Side-chain swaps in an antibody against a 2Fe-2S ferredoxin-type protein

The target was a 2Fe-2S ferredoxin-type domain-containing protein: MPTVVFHKDGQTHTGVVPDNANLVVRAGIRQFPFPHLRYECGMGKCAKCACRVLSGAEHLPPVNWKEKKQLGERIDAGYRLACQLWLDHDIELAQDVEAAAPREVVAAAEQR

The starting antibody Fv, with VH and VL each numbered sequentially, was: VH: EVQLVQSGAEVKKPGESLKISCKGSGYSLTDSQLGWVRQMPGKGLEWMGYIYLGNSITRYSEKFKVQVTISADKSISTAYLQWSSLKASDTAMYYCARLDNYSPDYDDEDVWGQGTLVTVSS VL: DIVMTQTPLSLSVTPGQPASISCRSSQSYDHLILGHYYHWYLQKPGQSPQLLIYELSNRASGVPDRFSGSGSGTDFTLKISRVEAEDVGVYYCMQHLQMPPTFGQGTKVEIK

Computed backbone of the complex, before any changes:
């Protein structure tokens, strides 16, 4: 059962999820990472669930076409759409780039 | 046109090994996942697992994870489903399917192979 | 695993009459957006399954507008406003919210 470390708003939230868990689905049924994970569509049609993968990216599937469309150049900075990921390994994620890195803060401001 | 073409029907005995194939054509599948679905005679559909052709990462349904091996050779756009020791209960139709649904770059939201009938009997 | 329960399992319909197939998920959702991970498939006699409705209510390419999907929470419905002879086959609901994806048992639709 994977351990997920989730950074949001300067705080760190850690939980264990079932194998093959989707974090957006879990948030939707009020399980960890609820209420901290931001999401909206759940279908790759927006970027609200975008997270930077800080560790564990080597175990993720290739970036899909929805992620390419919604994330653009943020893919090169290690962003994925949480709604497109089913986890079977430990992972560390960040959402809310103001707390993570100066470069990510600049990218988030451009989208505002 | 996107197609998934599966290997032909198989008649086997219990204890024998088997590897069936699913070959994609008509476009690159490197950004997509190929899944395997079992349909036992007279029964419904069951997802067995997936493979991402781009990096060969596989995901299995818990029910099948010790019973089969899913693999791929991306140089020929082919996925495989393999048993090391068949049982009579493995008698079924096996479909491969592409799960990269709803892509605007393709007209097909879903692509299924024609199926491979596997019969295991003494 | 998420269990998808279909009712009825068999349906005989006079041509031109409406039909309705229900699917119930073993996992409840309070947020309508997450229902978009539900799909419907049709397997016509002797054929591979084909996608009919994706993401709850969207018709796949080439699917007539007499087909519609709806639902929320645990309950999902496929409706055929006027059944035609070409609609014969087995209908499956499917969830892709969590791995593994799971199908309902199927509903066999026949013409009377």
């Amino acid at each position: 059962m994977p351990t997920v470390v989730f950074h949001k708003d300067g705080q760190t939230h850690t939980g264990v999820v079932p194998d093959n868990a989707n974090l957006v689905v879990r948030a939707g049924i009020r399980q960890f990472p609820f209420p901290h994970l931001r999401y909206e569509c759940g279908m790759g049609k927006c970027a609200k669930c975008a997270c930077r993968v800080l560790s564990g990216a080597e175990h993720l599937p290739p970036v899909n076409w929805k992620e390419k469309k919604q994330l653009g150049e943020r893919i090169d900075a290690g962003y994925r759409l949480a709604c497109q990921l089913w986890l079977d390994h430990d992972i560390e994620l960040a959402q809310d780039v103001e707390a993570a890195a100066p470069r990510e803060v600049v990218a988030a401001a451009e989208q505002r | 046109e996107v197609q998934l073409v599966q290997s032909g029907a198989e008649v086997k005995k219990p204890g024998e090994s088997l590897k069936i194939s699913c070959k994609g054509s008509g476009y690159s599948l490197t950004d997509s996942q190929l899944g395997w679905v079992r349909q036992m005679p007279g029964k419904g559909l069951e997802w067995m697992g997936y493979i991402y052709l781009g990096n060969s990462i596989t995901r299995y349904s818990e029910k099948f994870k010790v019973q089969v091996t899913i693999s791929a050779d991306k140089s020929i756009s082919t996925a495989y489903l393999q048993w090391s020791s068949l049982k009579a209960s493995d008698t079924a139709m096996y479909y491969c399917a592409r799960l990269d649904n709803y892509s605007p770059d393709y007209d097909d939201e879903d692509v299924w192979g024609q199926g491979t009938l596997v019969t295991v009997s003494s | 695993d998420i269990v998808m329960t279909q009712t009825p399992l068999s349906l005989s319909v006079t041509p031109g009459q409406p039909a309705s197939i229900s699917c119930r998920s073993s996992q409840s959702y309070d947020h309508l957006i997450l229902g978009h991970y539900y799909h419907w498939y049709l397997q016509k006699p002797g054929q591979s399954p084909q996608l009919l409705i994706y993401e709850l209510s969207n018709r796949a390419s080439g699917v007539p507008d007499r087909f519609s999907g709806s639902g929320s929470g645990t309950d999902f419905t496929l409706k055929i406003s006027r059944v035609e002879a070409e609609d014969v086959g087995v209908y499956y609901c499917m969830q892709h919210l969590q791995m593994p994806p799971t199908f309902g048992q199927g509903t066999k639709v026949e013409i009377k």

All structures and changes in binding described here came from computation, not experiment.

When round 1 swapped VH Asp31 to Glu and VL Tyr29 to Arg, the predicted verdict for binding was essentially no change. VH Asp31 had formed a salt bridge with target Lys68, which the longer Glu did not keep. VL Arg29 lay against target Ile29 as Tyr had. New packing, of VL Ile33 on target Tyr39 and VL Tyr37 on target Val25, may have offset the lost bridge. The starting design remained the baseline.

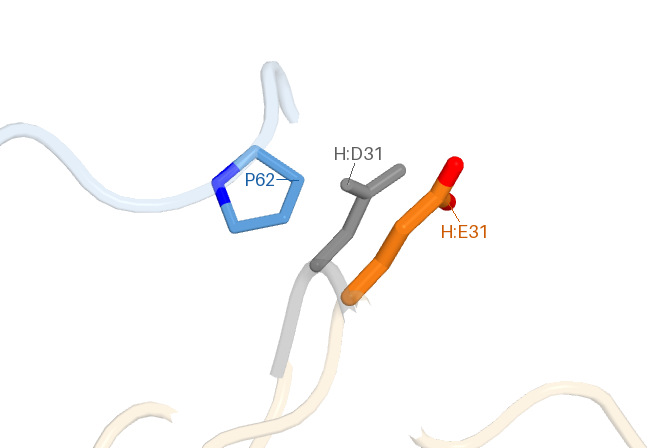
VH Asp31 to Glu near target Pro62, with the old binder laid onto the new pose, the old side chain gray, the new one orange and the target blue. Dashes in these pictures mark polar contacts in a single prediction; some don't hold up in repeat predictions, and the text doesn't count them.

In round 2 it was VH Tyr52 to Met, VH Asn55 to Val, VL Tyr29 to Trp and VL Gln98 to Ala that were tested, and predicted binding worsened greatly. VH Tyr52 had rested on target Pro61 and Pro62, and VH Asn55 had hydrogen-bonded to the backbone of target Leu60, which a Val side chain cannot do. The variant had no reliable pose, so no single swap could be blamed.

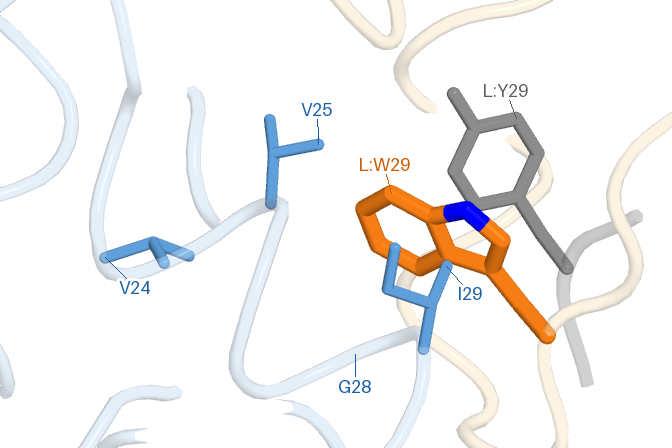
VL Tyr29 to Trp beside target Val24, Val25, Gly28 and Ile29.

The round 3 variant, VH Asp100 to Ile, VH Tyr102 to Arg, VL Ser28 to Gly and VL Leu97 to Ile, was about neutral for modelled affinity. VH Arg102 gained a backbone hydrogen bond to target Lys66 but brought two positive charges together, effects that may have cancelled. VL Ile97 sat more snugly on target Val25 than Leu had. The baseline stood.

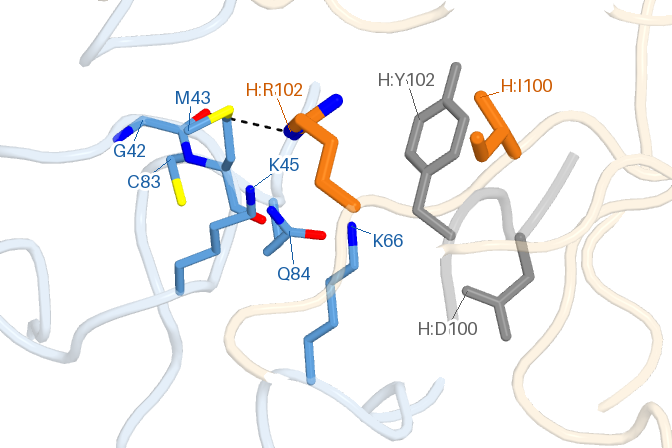
VH Tyr102 to Arg and VH Asp100 to Ile near target Met43, Lys45 and Lys66, with the old binder laid onto the new pose.

With VH Asp100 to Pro and VL Met99 to Ile introduced in round 4, computed binding stayed about level, and neither was kept. VH Asp100 had only grazed target Trp65, so there was little to lose. VL Ile99 covered target Asn20 and Trp86 as Met had, suggesting that either hydrophobic side chain could serve.

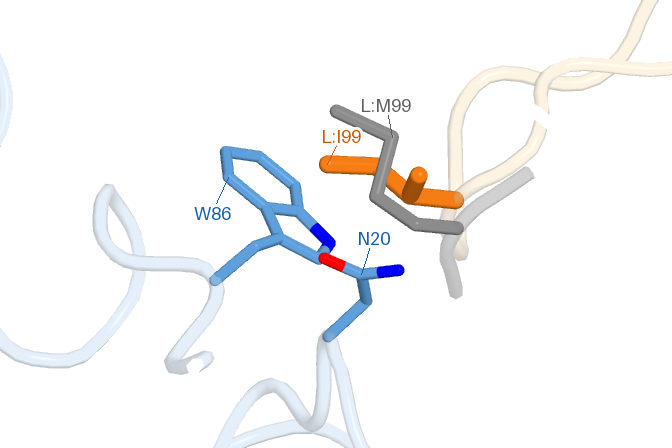
VL Met99 to Ile beside target Asn20 and Trp86.

Round 5 concerned VH Asn55 to Asp, VL Tyr29 to Asp, VL Ile33 to Thr and VL Tyr37 to Ile: predicted binding fell sharply. No trustworthy pose emerged to show why. Judging from the old contacts, Asp at VH 55 would lack a hydrogen-bond donor for the target Leu60 backbone, and Asp at VL 29 would set a charge against nonpolar target Ile29.

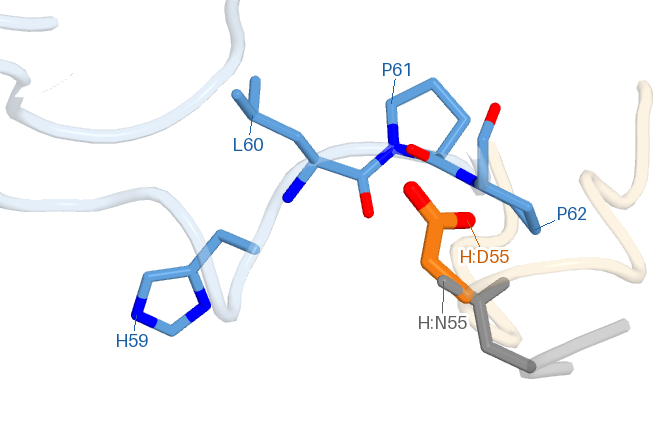
VH Asn55 to Asp near target His59 through Pro62, with the variant laid onto the earlier design's pose.

In the modelled complex, the round 6 set of VH Tyr106 to His, VH Asp110 to Glu, VL His31 to Asp and VL Pro101 to Phe strongly enhanced affinity. VL His31 had merely brushed target Tyr39. Asp hydrogen-bonded to that residue, packed against it and target Gly28, and made a backbone-to-backbone hydrogen bond with the glycine. VL Phe101 reached target Trp86, where Pro had made no steady contact.

VL Ile33 and Tyr37 also settled onto target Tyr39 and Val25, respectively, while VL Tyr29 left target Ile29. Neither VH position had a steady contact before or after, so the new acceptor and aromatic ring in VL were the likelier causes, though neither was isolated. All four swaps entered the baseline.

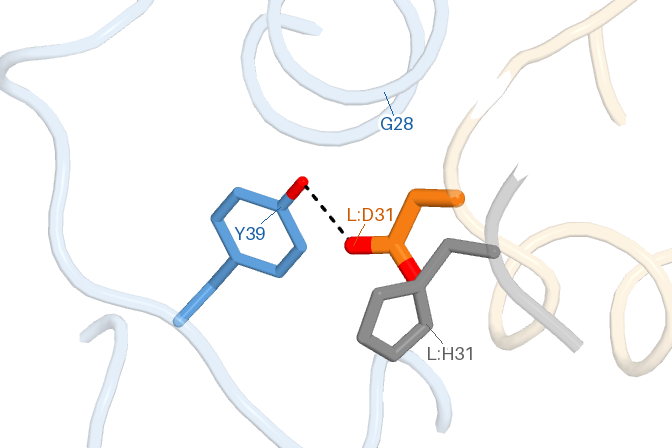
VL His31 to Asp beside target Gly28 and Tyr39.

When round 7 brought in VH Arg59 to Ile, VL Ser28 to Tyr, VL Leu34 to Thr and VL Tyr37 to Leu, the predicted verdict was severe impairment. Ile could not replace the salt bridge from VH Arg59 to target Asp88 or its hydrogen bond to the target Trp86 backbone. The smaller side chains at VL 34 and 37 both left target Val25, and VL Asp31 lost its backbone bond to target Gly28. New contacts between VH Asp100 and target Trp65 apparently could not compensate.

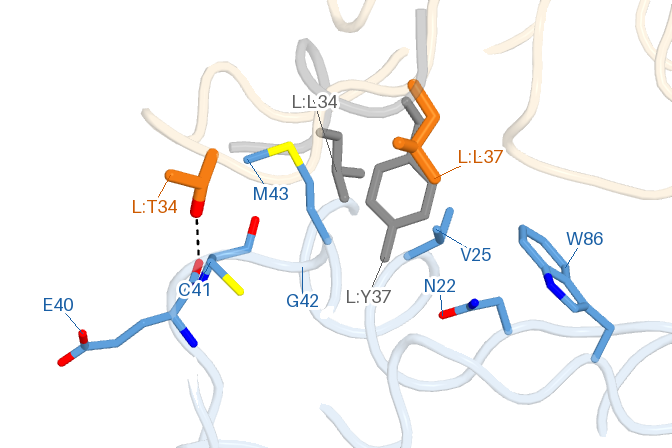
VL Tyr37 to Leu and VL Leu34 to Thr near target Val25, Gly42 and Met43.

It was VH Ile57 to Val and VL Asn58 to Gly that round 8 examined, and computed binding worsened. The shorter Val kept target Leu60 but traded target His59 for Pro61, while Gly gave up only a faint touch on target Lys45. Elsewhere, VL Asp31 lost its hold on target Gly28 and VH Glu62 came near the like-charged target Asp19, so part of the cost may have been indirect.

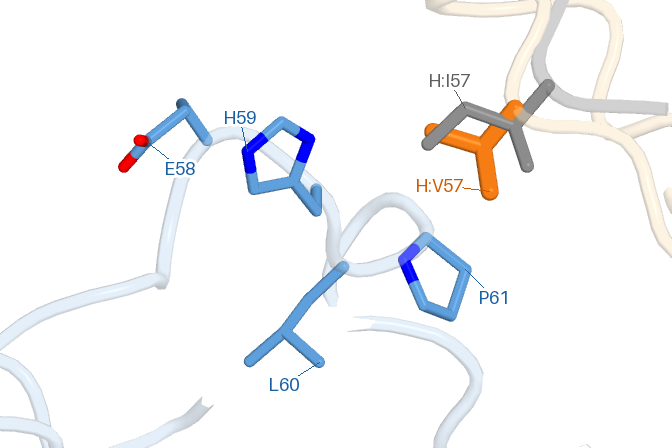
VH Ile57 to Val beside target Glu58, His59, Leu60 and Pro61.

The round 9 pair, VH Asn101 to Val and VL Phe101 to Tyr, greatly reduced predicted affinity. VH 101 only skimmed target Trp65 with either residue, but VL Tyr101 lost most of the packing that Phe had made on target Trp86. The added hydroxyl may have fitted poorly there, although an effect of the VH swap on its loop could not be excluded.

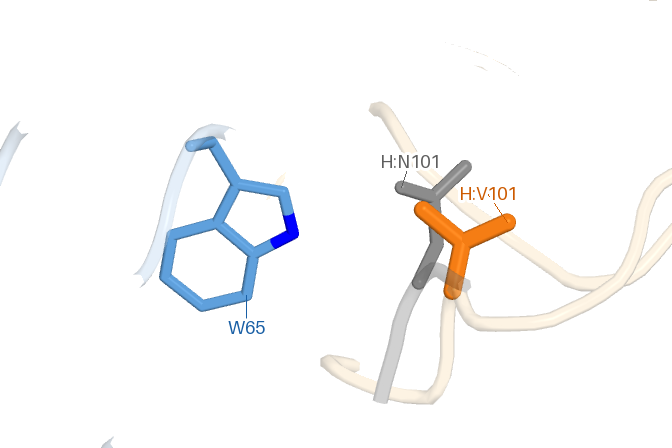
VH Asn101 to Val beside target Trp65.

Once VH Asp31 to Asn and VL Leu97 to Asp were introduced in round 10, binding was expected to be far weaker. Neutral Asn lost the salt bridge to target Lys68. VL Asp97 kept its backbone hydrogen bond to target Trp86 but no longer lay against target Val25, nor did VL Tyr37. Since round 1 had lost the same bridge without a net cost, a charge beside this hydrophobic patch seemed the likelier problem.

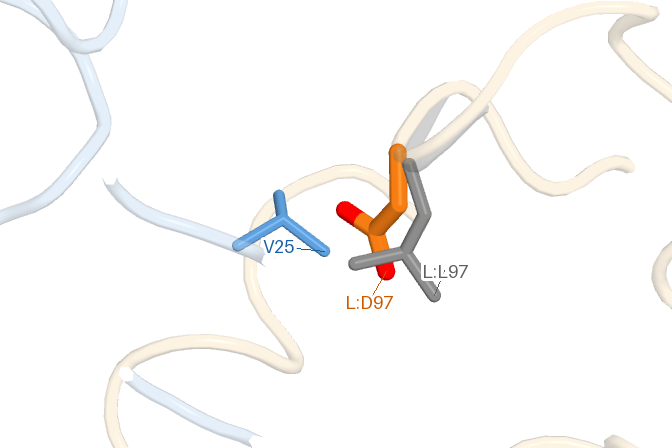
VL Leu97 to Asp beside target Val25.

Round 11 turned to VH Ile57 to Thr, VH Arg59 to Gly, VL Tyr37 to Phe and VL Leu97 to Ile, and modelled binding dropped steeply. Gly erased the bonds from VH 59 to target Asp88 and Trp86, and VH Thr57 gave up close packing on target His59 and Leu60. VL Phe37 lost target Val25 and the hydrogen bond to the target Gly42 backbone, whereas VL Ile97 kept the contacts of Leu. As in round 7, removing the Arg was a plausible cause.

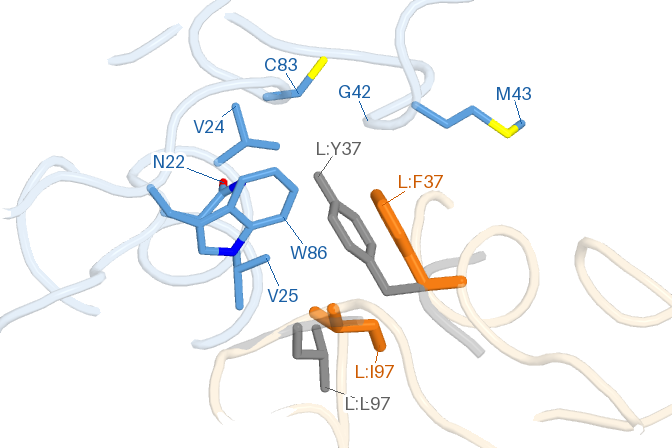
VL Tyr37 to Phe and VL Leu97 to Ile near target Val25, Gly42, Met43 and Trp86.

For the antibody in complex with the target, VL His36 to Asn with VL Tyr37 to Phe in round 12 enhanced predicted affinity. Asn lay against target Met43 as His had. Phe gave up target Gly42, including the hydrogen bond, but kept target Val25 and gained Met43, nonpolar neighbours that plausibly suited a ring without a hydroxyl. The credit could not be divided, but the result suggested that Phe had not been the main trouble in round 11. Both swaps joined the baseline.

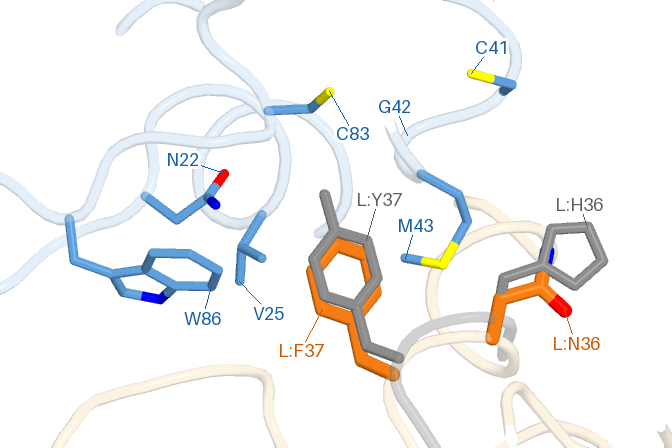
VL Tyr37 to Phe and VL His36 to Asn near target Val25, Gly42 and Met43.

When round 13 swapped VL Leu34 to Asp and VL Glu55 to Asp, the computed verdict was a large loss of binding. VL Leu34 had covered target Val25 and Gly28, where charged Asp found no lasting contact. VL Asp55 still touched target Met43 but lost the salt bridges to target Lys45 and Lys66, probably because it was one carbon shorter than Glu.

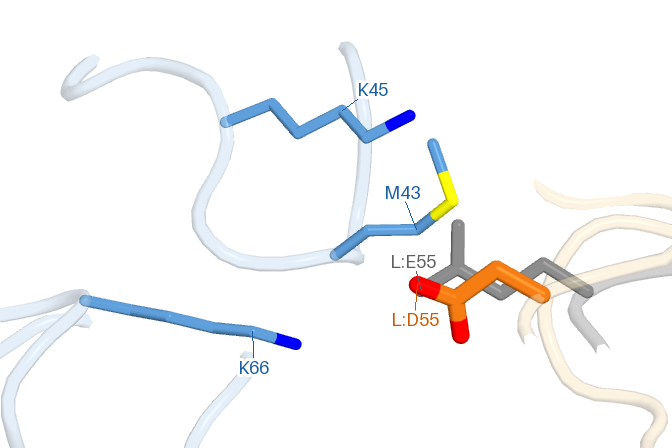
VL Glu55 to Asp beside target Met43, Lys45 and Lys66.

In round 14 it was the turn of VH Tyr52 to Leu, VH Asn55 to Gln, VL Ile33 to Arg and VL Asn36 to Gly: predicted binding became much weaker. VH Leu52 kept target Pro61 but lost Pro62, VH Gln55 missed the hydrogen bond to the target Leu60 backbone, and VL Gly36 scarcely reached target Met43. VL Arg33 gained a hydrogen bond to the target Tyr39 backbone, seemingly too little to repay those losses.

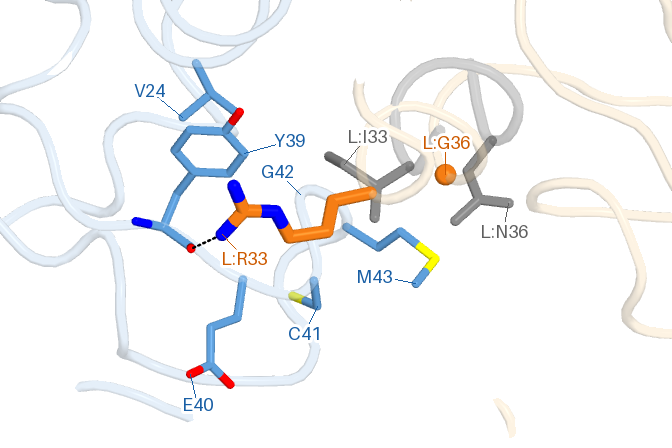
VL Ile33 to Arg and VL Asn36 to Gly near target Tyr39, Glu40 and Met43.

The best design overall was the round 12 baseline, carrying VH Tyr106 to His, VH Asp110 to Glu, VL His31 to Asp, VL His36 to Asn, VL Tyr37 to Phe and VL Pro101 to Phe. It was predicted to bind far better than the start, with moderate confidence in its modelled interface.

Its sequence was: VH: EVQLVQSGAEVKKPGESLKISCKGSGYSLTDSQLGWVRQMPGKGLEWMGYIYLGNSITRYSEKFKVQVTISADKSISTAYLQWSSLKASDTAMYYCARLDNYSPDHDDEEVWGQGTLVTVSS VL: DIVMTQTPLSLSVTPGQPASISCRSSQSYDDLILGNFYHWYLQKPGQSPQLLIYELSNRASGVPDRFSGSGSGTDFTLKISRVEAEDVGVYYCMQHLQMPFTFGQGTKVEIK

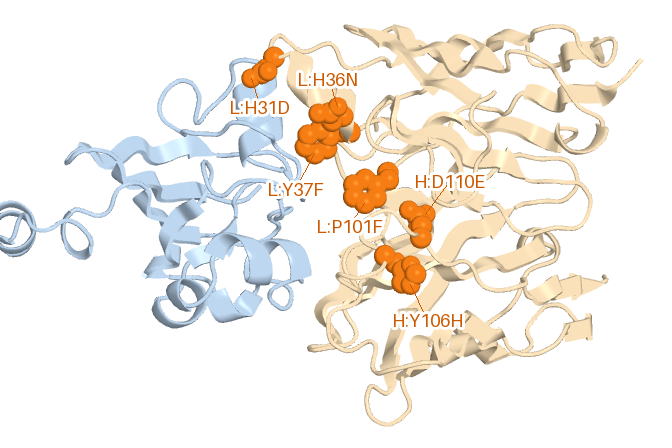
The whole final complex, with the target pale blue, the binder pale orange and side chains that differ from the start as orange spheres.

The predictions favored nonpolar cover over target Val25, Met43 and Trp86, supplied by VL Leu34, Phe37, Leu97, Met99 and Phe101. Around this patch they favored polar side chains of suitable reach: VL Asp31 for target Tyr39 and Gly28, VL Glu55 for target Lys45 and Lys66, and VH Arg59 for target Asp88 and the Trp86 backbone. Along target His59 through Pro62, they preferred aromatic VH Tyr52, hydrogen-bonding VH Asn55 and hydrophobic VH Ile57.

They disfavored variants that put Asp beside target Val25, added a hydroxyl at VL 101, shortened VL Glu55, removed VH Arg59 or replaced VH 52, 55 or 57. Because every round combined swaps, each of these preferences remained an inference from groups of changes.